Researcher: The target is a bacterial DUF4446 domain-containing protein, possibly just one domain of it, and the site lies mainly on its strands and neighbouring loops. The binder is a three-helix minibinder of 68 residues.

Target: MFIFKKETKIPENLGEILERFQRLDERIEKLSRKLDELELKGRKHIQKIGVVRFNPFKDVGGNQSFSVAILDEDDNGVVVTGLYSREGNRIYAKPIKNGNSSFQLSEEELRAIEESSGGNQKNKNNQAAK

Starting binder: GDPPPFTREFRRVLRALLRLAAAAGDSEDLAELVVEVAERMGEFDDDDRSLVDRFAEAVEVVLREREQ

Structure prediction before any mutation:
């Protein structure tokens, strides 16, 4: 787990944050298509991106925090989480191997990994106790 | 008025991560690039800039050095 220097600023408007997140989703889709085009030349690269927005702190209100999973087809890659609170902001990154990590994954990080695979039937991947 | 910084900041993080992914040869290389970014972030000890701005700048530095 890598912890970046903490951030003490809190976003001013939660509704504006949500609107910008929606526009960012559109940009992510565009970038993913560009990545697919570059990789169609026989390379196996990152192919799955999942994004989850959440509110881990009631005093902030709304879904300001996020987890982003960026994975290849074997579920290898990274998950990055930004936490936003009144006491400051933090960004963490955790490497992912075969859908798992040596660092404990939060519920939101697990959901981001699931979302990277397009959804519903992949909820059982976080049961990797075998 | 001006758009809230948080949505722009999140967009910058995602764009930076996707650029790292595009530069990576595979997922192990991506994990190594993220480690290099974290190390570079330690060099940007400036409390006037947001954490996201420092992250995005660190990504730019790491990508440029990898192309050298």
């Amino acid at each position: 787990m890598f912890i970046f220097k903490k951030e003490t600023k809190i976003p001013e408007n939660l509704g504006e944050i949500l609107e910008r997140f929606q526009r960012l989703d559109e940009r992510i889709e565009k970038l993913s298509r560009k990545l697919d085009e570059l990789e169609l030349k026989g390379r196996k690269h990152i192919q799955k991106i999942g994004v989850v927005r959440f509110n881990p702190f009631k005093d902030v209100g709304g879904n300001q925090s996020f987890s982003v999973a960026i994975l290849d087809e074997d579920d290898n890659g990274v998950v990055v989480t930004g936490l936003y609170s009144r006491e400051g902001n933090r960004i963490y990154a955790k490497p992912i191997k075969n859908g798992n990590s040596s660092f404990q994954l939060s519920e939101e990080e697990l959901r981001a990994i699931e979302e990277s695979s397009g959804g519903n039937q992949k909820n059982k991947n976080n049961q990797a106790a075998k | 008025g001006d758009p809230p910084p948080f949505t722009r900041e999140f967009r910058r993080v995602l764009r930076a991560l996707l650029r790292l992914a595009a530069a990576a040869g595979d997922s192990e290389d991506l994990a190594e690039l993220v480690v290099e970014v974290a190390e570079r972030m330690g060099e940007f000890d400036d409390d006037d800039r947001s954490l996201v701005d420092r992250f995005a700048e660190a990504v730019e530095v790491v990508l440029r050095e990898r192309e050298q």

How do they meet?

Modeller: Binder helix 1 lies across the target's V51, F66, V68, I70 and V80, helix 2 covers target I46 and V78, and helix 3 reaches target I91. All structures and binding changes here are computed, with nothing measured in the lab.

Researcher: Each step edits the reference, meaning the best design so far. Are P4T and V52T favourable for binding?

Modeller: Yes, the prediction is favourable, and this becomes the reference. In helix 3, V52 only grazes target Y84 and I91, whereas threonine, similar in shape but with a hydroxyl, hydrogen-bonds to Y84. Position 4 makes no lasting contact. The new bond may help, but the binder also shifts, so the cause is uncertain.

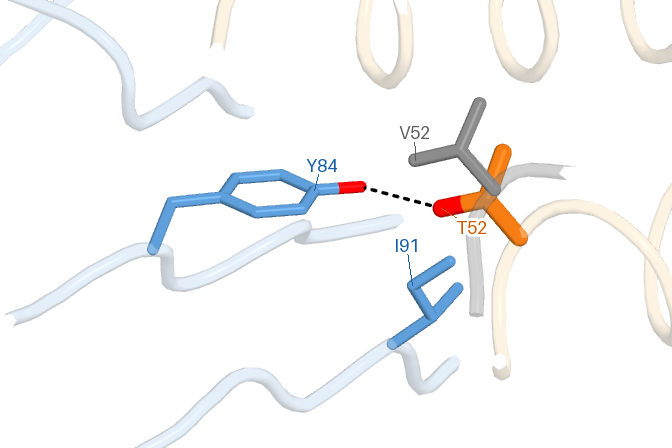
V52T beside target Y84 and I91, with the old side chain gray, the new one orange and target residues blue. The close-ups each come from a single predicted structure, whose polar contacts are dashed; the discussion ignores those that don't recur across predictions.

Researcher: Any benefit from F10L, L51P and V59A?

Modeller: Yes, a predicted benefit, and all are kept. The smaller L10 in helix 1 holds target V51 and F66 but leaves R53. P51 retains target N89 and I91 without R90, and position 59 is off the interface. Binder F6 gains target F66 and binder V35 gains target P95, suggesting a better overall seating.

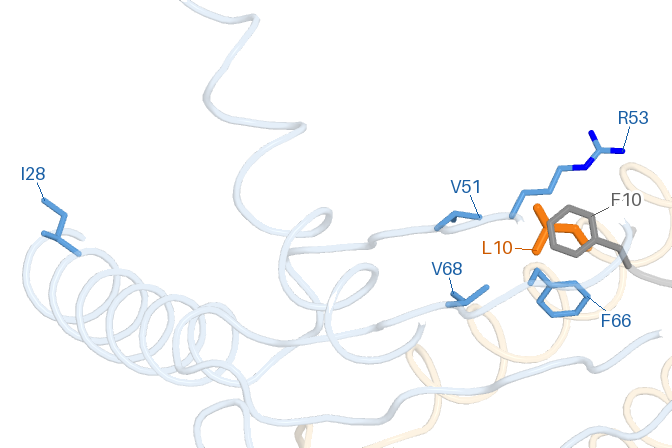
F10L with target V51, R53, F66 and V68.

Researcher: Does the variant with P3E, E9G and S27A bind less well than the reference?

Modeller: No, it is predicted to bind better and takes over. At the start of helix 2, S27 hydrogen-bonds to target D72 and, backbone to backbone, to K44. Alanine gives up those bonds yet still rests against D72 and N76, so they seem dispensable. Positions 3 and 9 stay clear of the target, while binder T52 gains target F66.

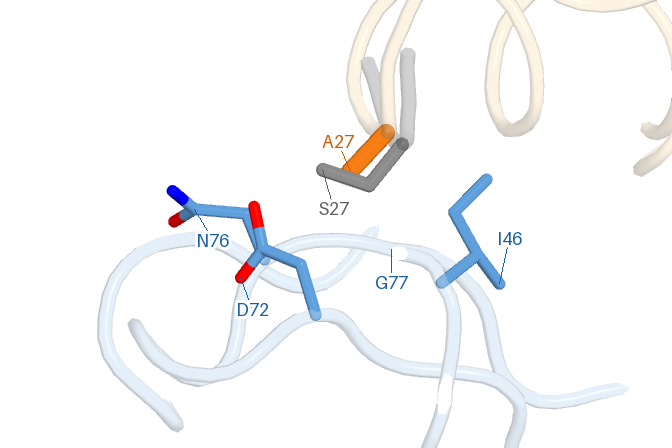
S27A near target D72 and N76, with the old binder laid onto the new pose.

Researcher: Can L10K, R15I and M41Y out-bind the reference?

Modeller: No, the model puts them far short. K10 still meets target F66, but brings a positive charge close to target R53, and repulsion is a plausible cause. Y41 touches target I91 as methionine does, and position 15 has no partner.

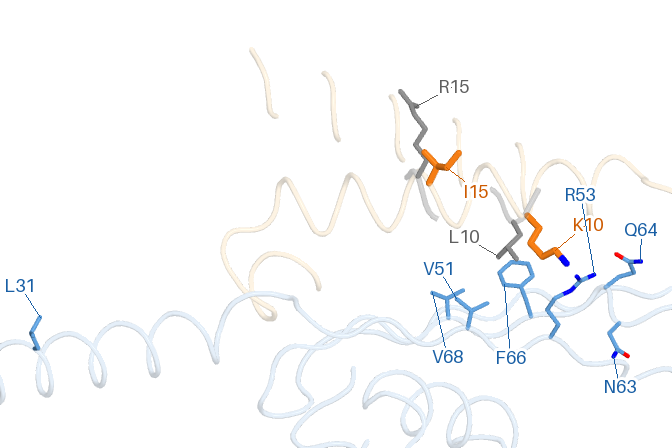
L10K and R15I with target V51, R53, F66 and V68.

Researcher: Are L17F, T52I and R54Q favourable?

Modeller: No, they are predicted to be strongly unfavourable, and the binder cannot be placed reliably. In the reference, L17 nestles among target V68, I70 and V80, where a rigid ring may not fit. T52I also enlarges a residue lying against target F66 and I91, while R54 is outside the interface.

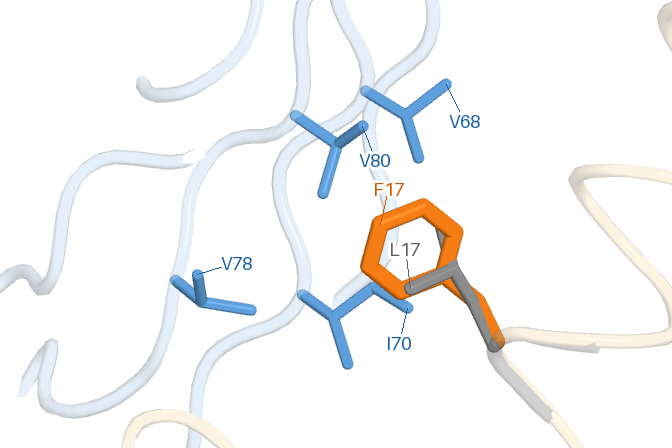
L17F near target V68, I70 and V80, with the variant laid onto the earlier design's pose.

Researcher: Do R11H, A22D and A27G bring any benefit?

Modeller: None, they are a large predicted liability. G27 makes a backbone hydrogen bond to target D72 but loses alanine's packing with D72 and N76. The binder shifts, and its A31 and V35 leave target P95. Glycine may loosen helix 2, though the other edits could matter even without touching the target.

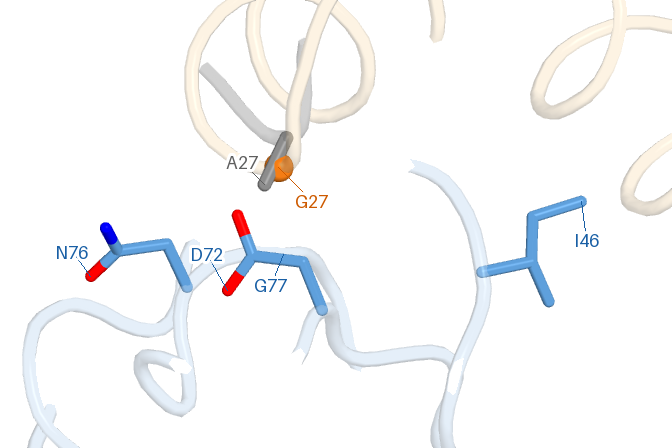
A27G with target I46, D72, N76 and G77.

Researcher: Does the L10V and A22H variant bind less well?

Modeller: Yes, less well in the model. V10 keeps target F66 and position 22 remains out of contact, but binder L17 loses target V68 and binder V35 loses target P95. Valine is shorter and less suited to a helix than leucine, which may unsettle the fit.

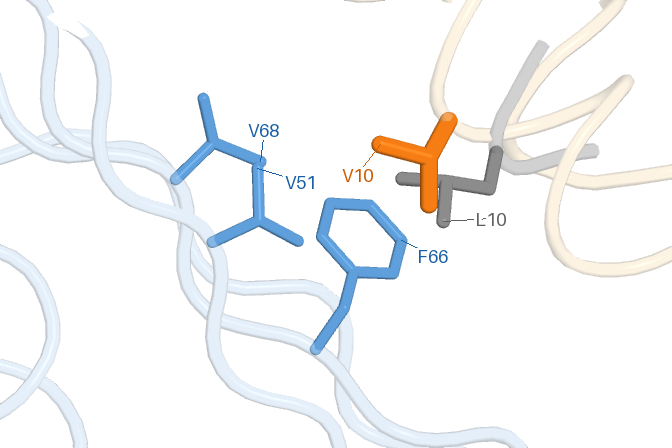
L10V with target V51, F66 and V68.

Researcher: Can F6Q with V13A beat the reference?

Modeller: No, it is predicted to fall short. F6 spreads its ring over target R53, Q64, S65 and F66. In a shifted pose, glutamine lies instead by target Y84 and N89, with a backbone hydrogen bond to N89. A13 loses valine's hold on target F66 and just brushes I91. Both edits uncover F66, which probably costs more than the new contacts repay.

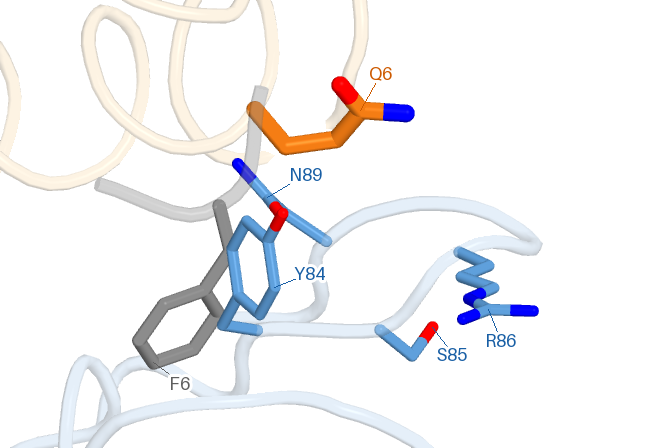
F6Q near target Y84 and N89, with the old binder laid onto the new pose.

Researcher: Would you call D2S, L10M and P51N favourable?

Modeller: No, the computed effect is strongly unfavourable. M10 reaches target V51 and V68 as well as F66, and N51 keeps proline's partners while hydrogen-bonding to the backbone of target N89. Position 2 touches nothing consistently. Binder L14 loses target V68 and binder A27 loses target D72, but the contacts don't explain so large a drop.

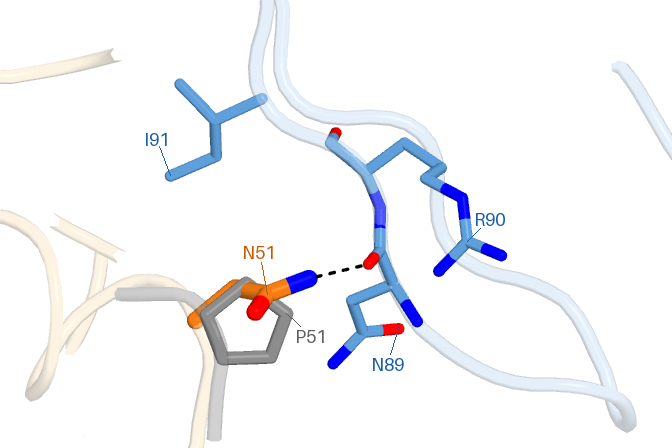
P51N with target N89, R90 and I91.

Researcher: Is anything gained from L14A and L30R?

Modeller: Nothing, they are a severe predicted liability, leaving no trustworthy placement. In the reference, L14 covers target V68, and L30 sits among target I46, I70 and V78. Alanine would likely leave a gap, and arginine would push a charge into a hydrophobic patch.

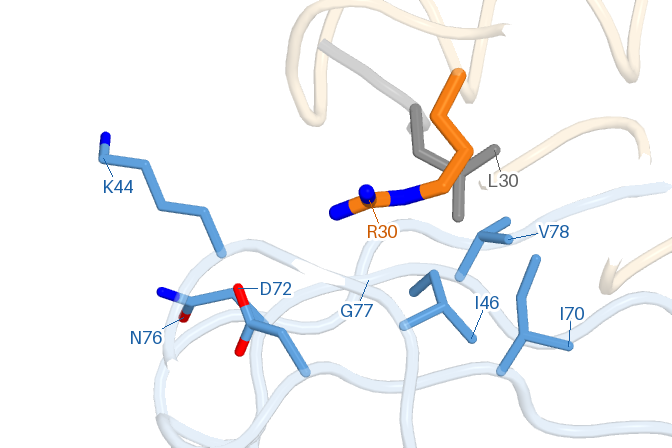
L30R with target I46, I70, D72 and V78.

Researcher: Do G1S and V34A weaken binding?

Modeller: No, predicted binding improves, and this is the new reference. A34 touches target V78 just as valine does, and position 1 is free of the target. Binder A31 now reaches target V78, binder V35 target A93, and binder F55 target V80. The smaller side chain may let helix 2 settle closer.

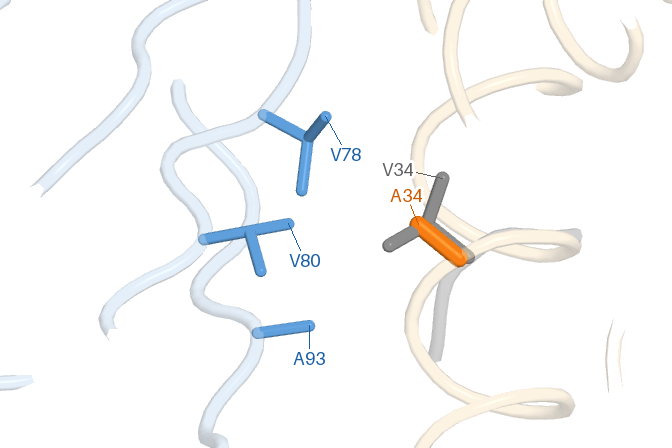
V34A with target V78, V80 and A93.

Researcher: Can L14F, A27I and A34G outdo that reference?

Modeller: No, they fall far short in the prediction, with no dependable pose. The edits add bulk against target V68 and against D72 and N76, and remove the methyl facing V78. Crowding or a floppier helix 2 could be responsible.

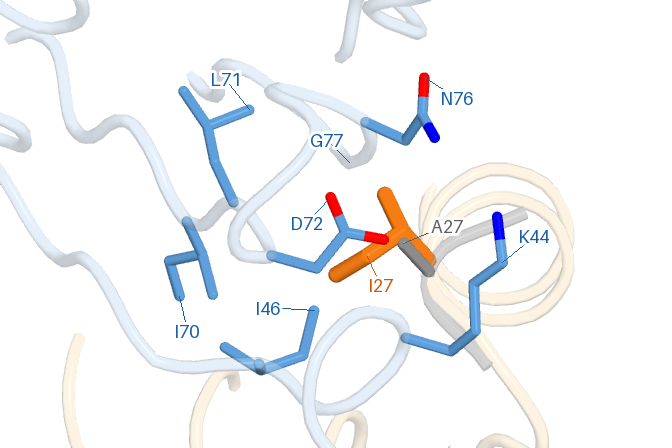
A27I near target D72 and N76, with the variant laid onto the earlier design's pose.

Researcher: Is the set E28L, L30M and T52V favourable?

Modeller: No, it is modelled as very unfavourable. E28 skims target K97, whereas leucine leans on N76. M30 keeps leucine's partners and adds target G77, and V52 trades target F66 for I91. Binder A31 loses target V78 and P95, and binder F55 loses target V80, so the close seating seems undone.

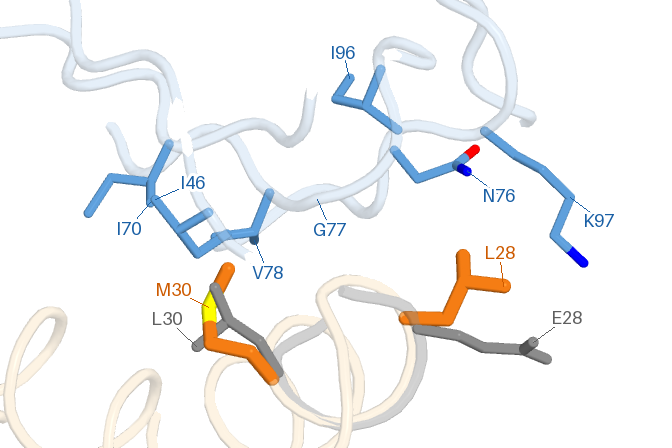
L30M and E28L near target I46, I70, N76 and V78, with the old binder laid onto the new pose.

Researcher: Any benefit from F6R, D26S and L30Q?

Modeller: None, the predicted harm is large. R6 keeps target Q64 but loses R53 and F66. Q30 leaves target I46 and hardly reaches I70 and V78. In the loop, S26 drops a faint contact with target K44. Polar side chains at 6 and 30 probably cover those hydrophobic surfaces poorly.

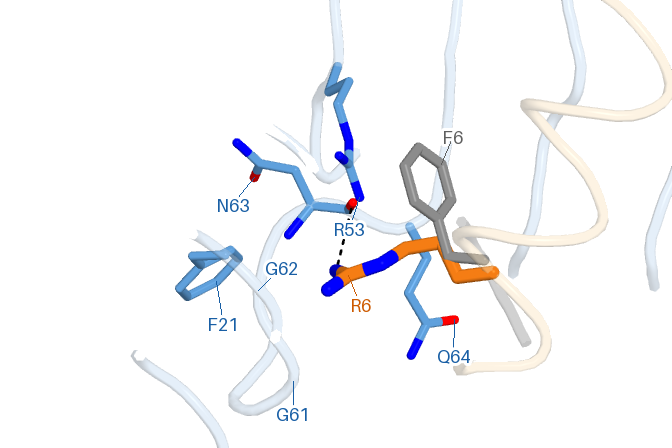
F6R near target R53, N63 and Q64, with the old binder laid onto the new pose.

Researcher: Does the P5Q and D26S variant bind less well?

Modeller: No, about as well by prediction, and the reference stays. Position 5 has no partner, the faint contact with target K44 goes, and binder E3 gains a salt bridge to target R53. That suggests the previous step's loss comes from F6R, L30Q or both.

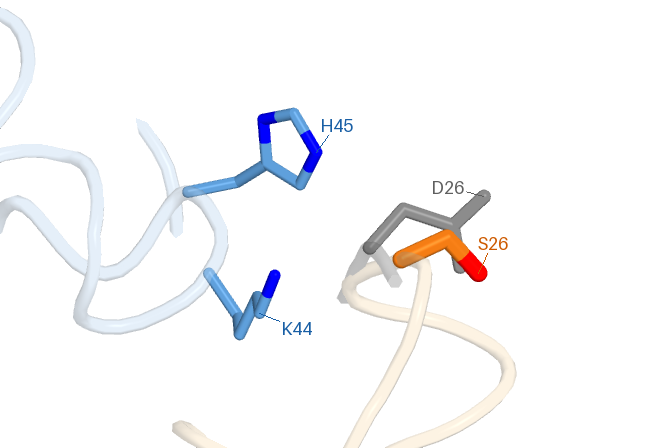
D26S with target K44 and H45.

Researcher: Can F6L, L10F and A31P out-bind the reference?

Modeller: No, the model leaves them far behind. L6 retains only target Q64. F10 adds target V68, but binder L14 loses it. P31 exchanges target V78 for G77, and binder A34 also leaves V78. Proline may distort helix 2, and leucine may be too small to replace the ring at 6.

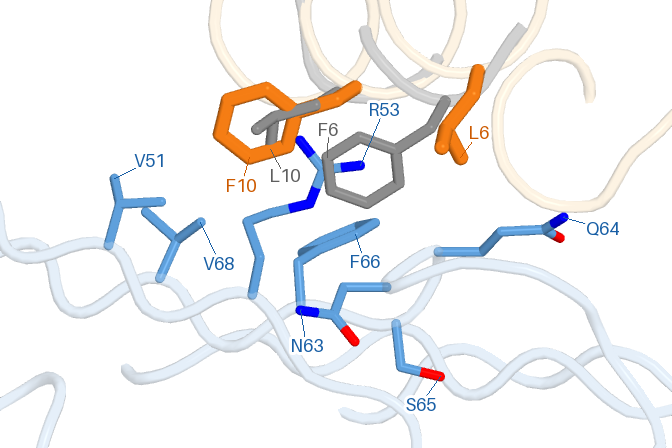
F6L and L10F with target V51, R53, Q64, F66 and V68.

Researcher: Are P5Q and R12N favourable?

Modeller: They are predicted to be neutral and are not kept. Neither helix 1 position engages the target. The salt bridge from binder E3 to target R53 appears again, with no evident gain.

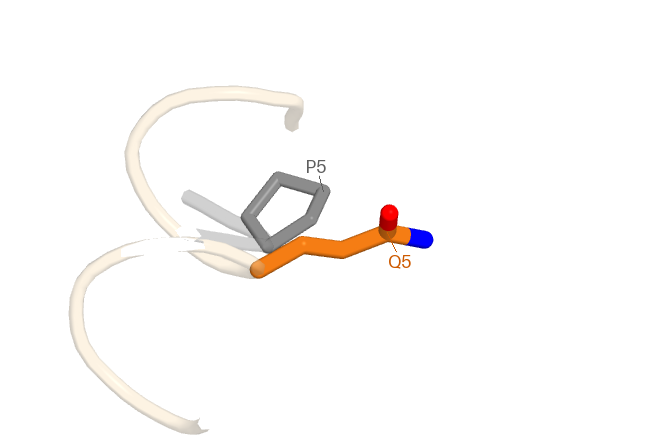
P5Q, with no target residue close enough to be drawn.

Researcher: Any benefit from T7R and G42S?

Modeller: No predicted benefit and no harm, so the reference stands. Neither position has a lasting target contact before or after, which probably explains the tolerance.

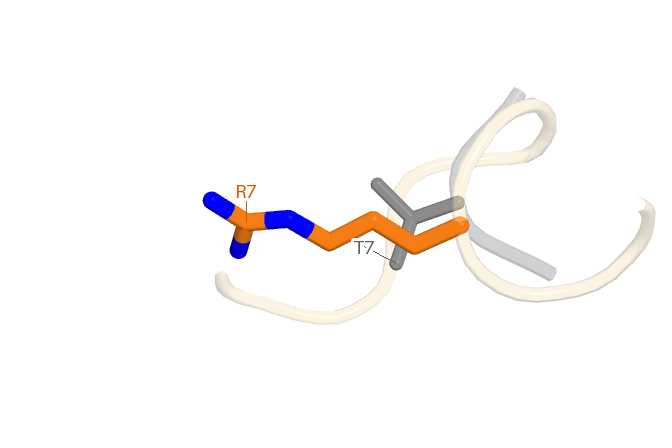
T7R, with no target residue near enough to be shown.

Researcher: Does the D26Y and A31I variant bind less well?

Modeller: Yes, far less well, the model predicts. Y26 lies against target K44 and H45, which aspartate scarcely approaches. However, I31 swaps target V78 for G77, binder V35 loses target A93 and P95, and binder A27 loses target D72. The added bulk may prop helix 2 away.

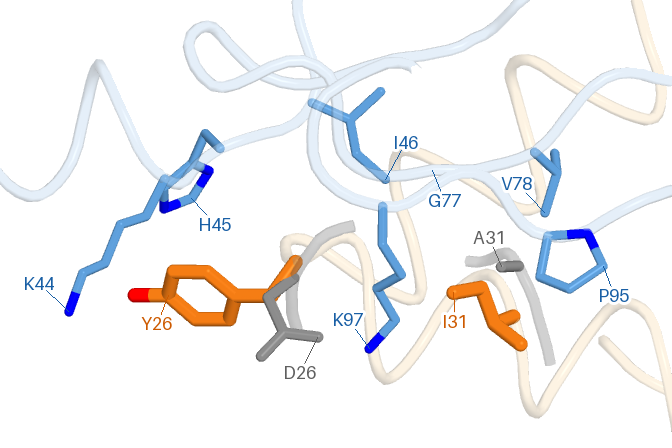
A31I and D26Y with target K44, H45, G77, V78 and P95.

Researcher: Which design is best overall?

Modeller: The one from the G1S and V34A step, which also carries P3E, P4T, E9G, F10L, S27A, L51P, V52T and V59A. It is predicted to bind far better than the start, with a confidently modelled interface.

Final binder: SDETPFTRGLRRVLRALLRLAAAAGDAEDLAELAVEVAERMGEFDDDDRSPTDRFAEAAEVVLREREQ

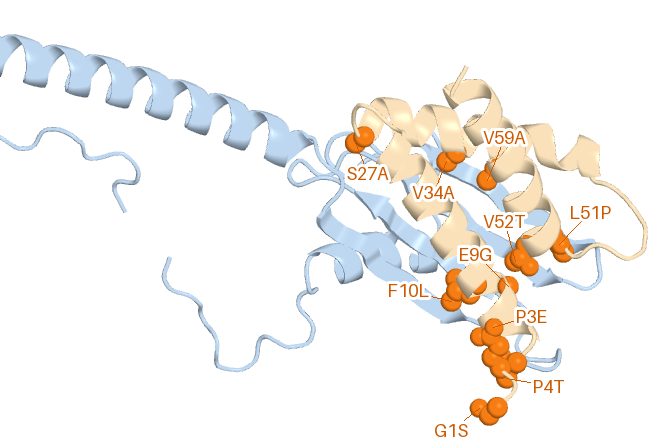
The whole final complex, with the target pale blue, the binder pale orange and side chains that differ from the start as orange spheres.

Researcher: What does this target want from a binder?

Modeller: The predictions favour a closely fitted hydrophobic face, though grouped edits make each position's preference an inference. On helix 1, they favour an aromatic F6 over target R53, Q64 and F66, with aliphatic L10, V13, L14 and L17 covering target V51, F66, V68, I70 and V80.

On helix 2, they favour L30 among target I46, I70 and V78, with small alanines at 27, 31 and 34, letting V35 reach target A93 and P95. On helix 3, compact P51 sits by target Y84, N89 and I91, T52 by target F66, and F55 over target V80 and I91.

They disfavour charged or polar residues at binder positions 6, 10 and 30, rings at 14 and 17, and bulk, proline or glycine among those helix 2 alanines. Extra hydrogen bonds and salt bridges bring no consistent predicted gain, while binder positions 5, 7, 12 and 42 appear to tolerate change.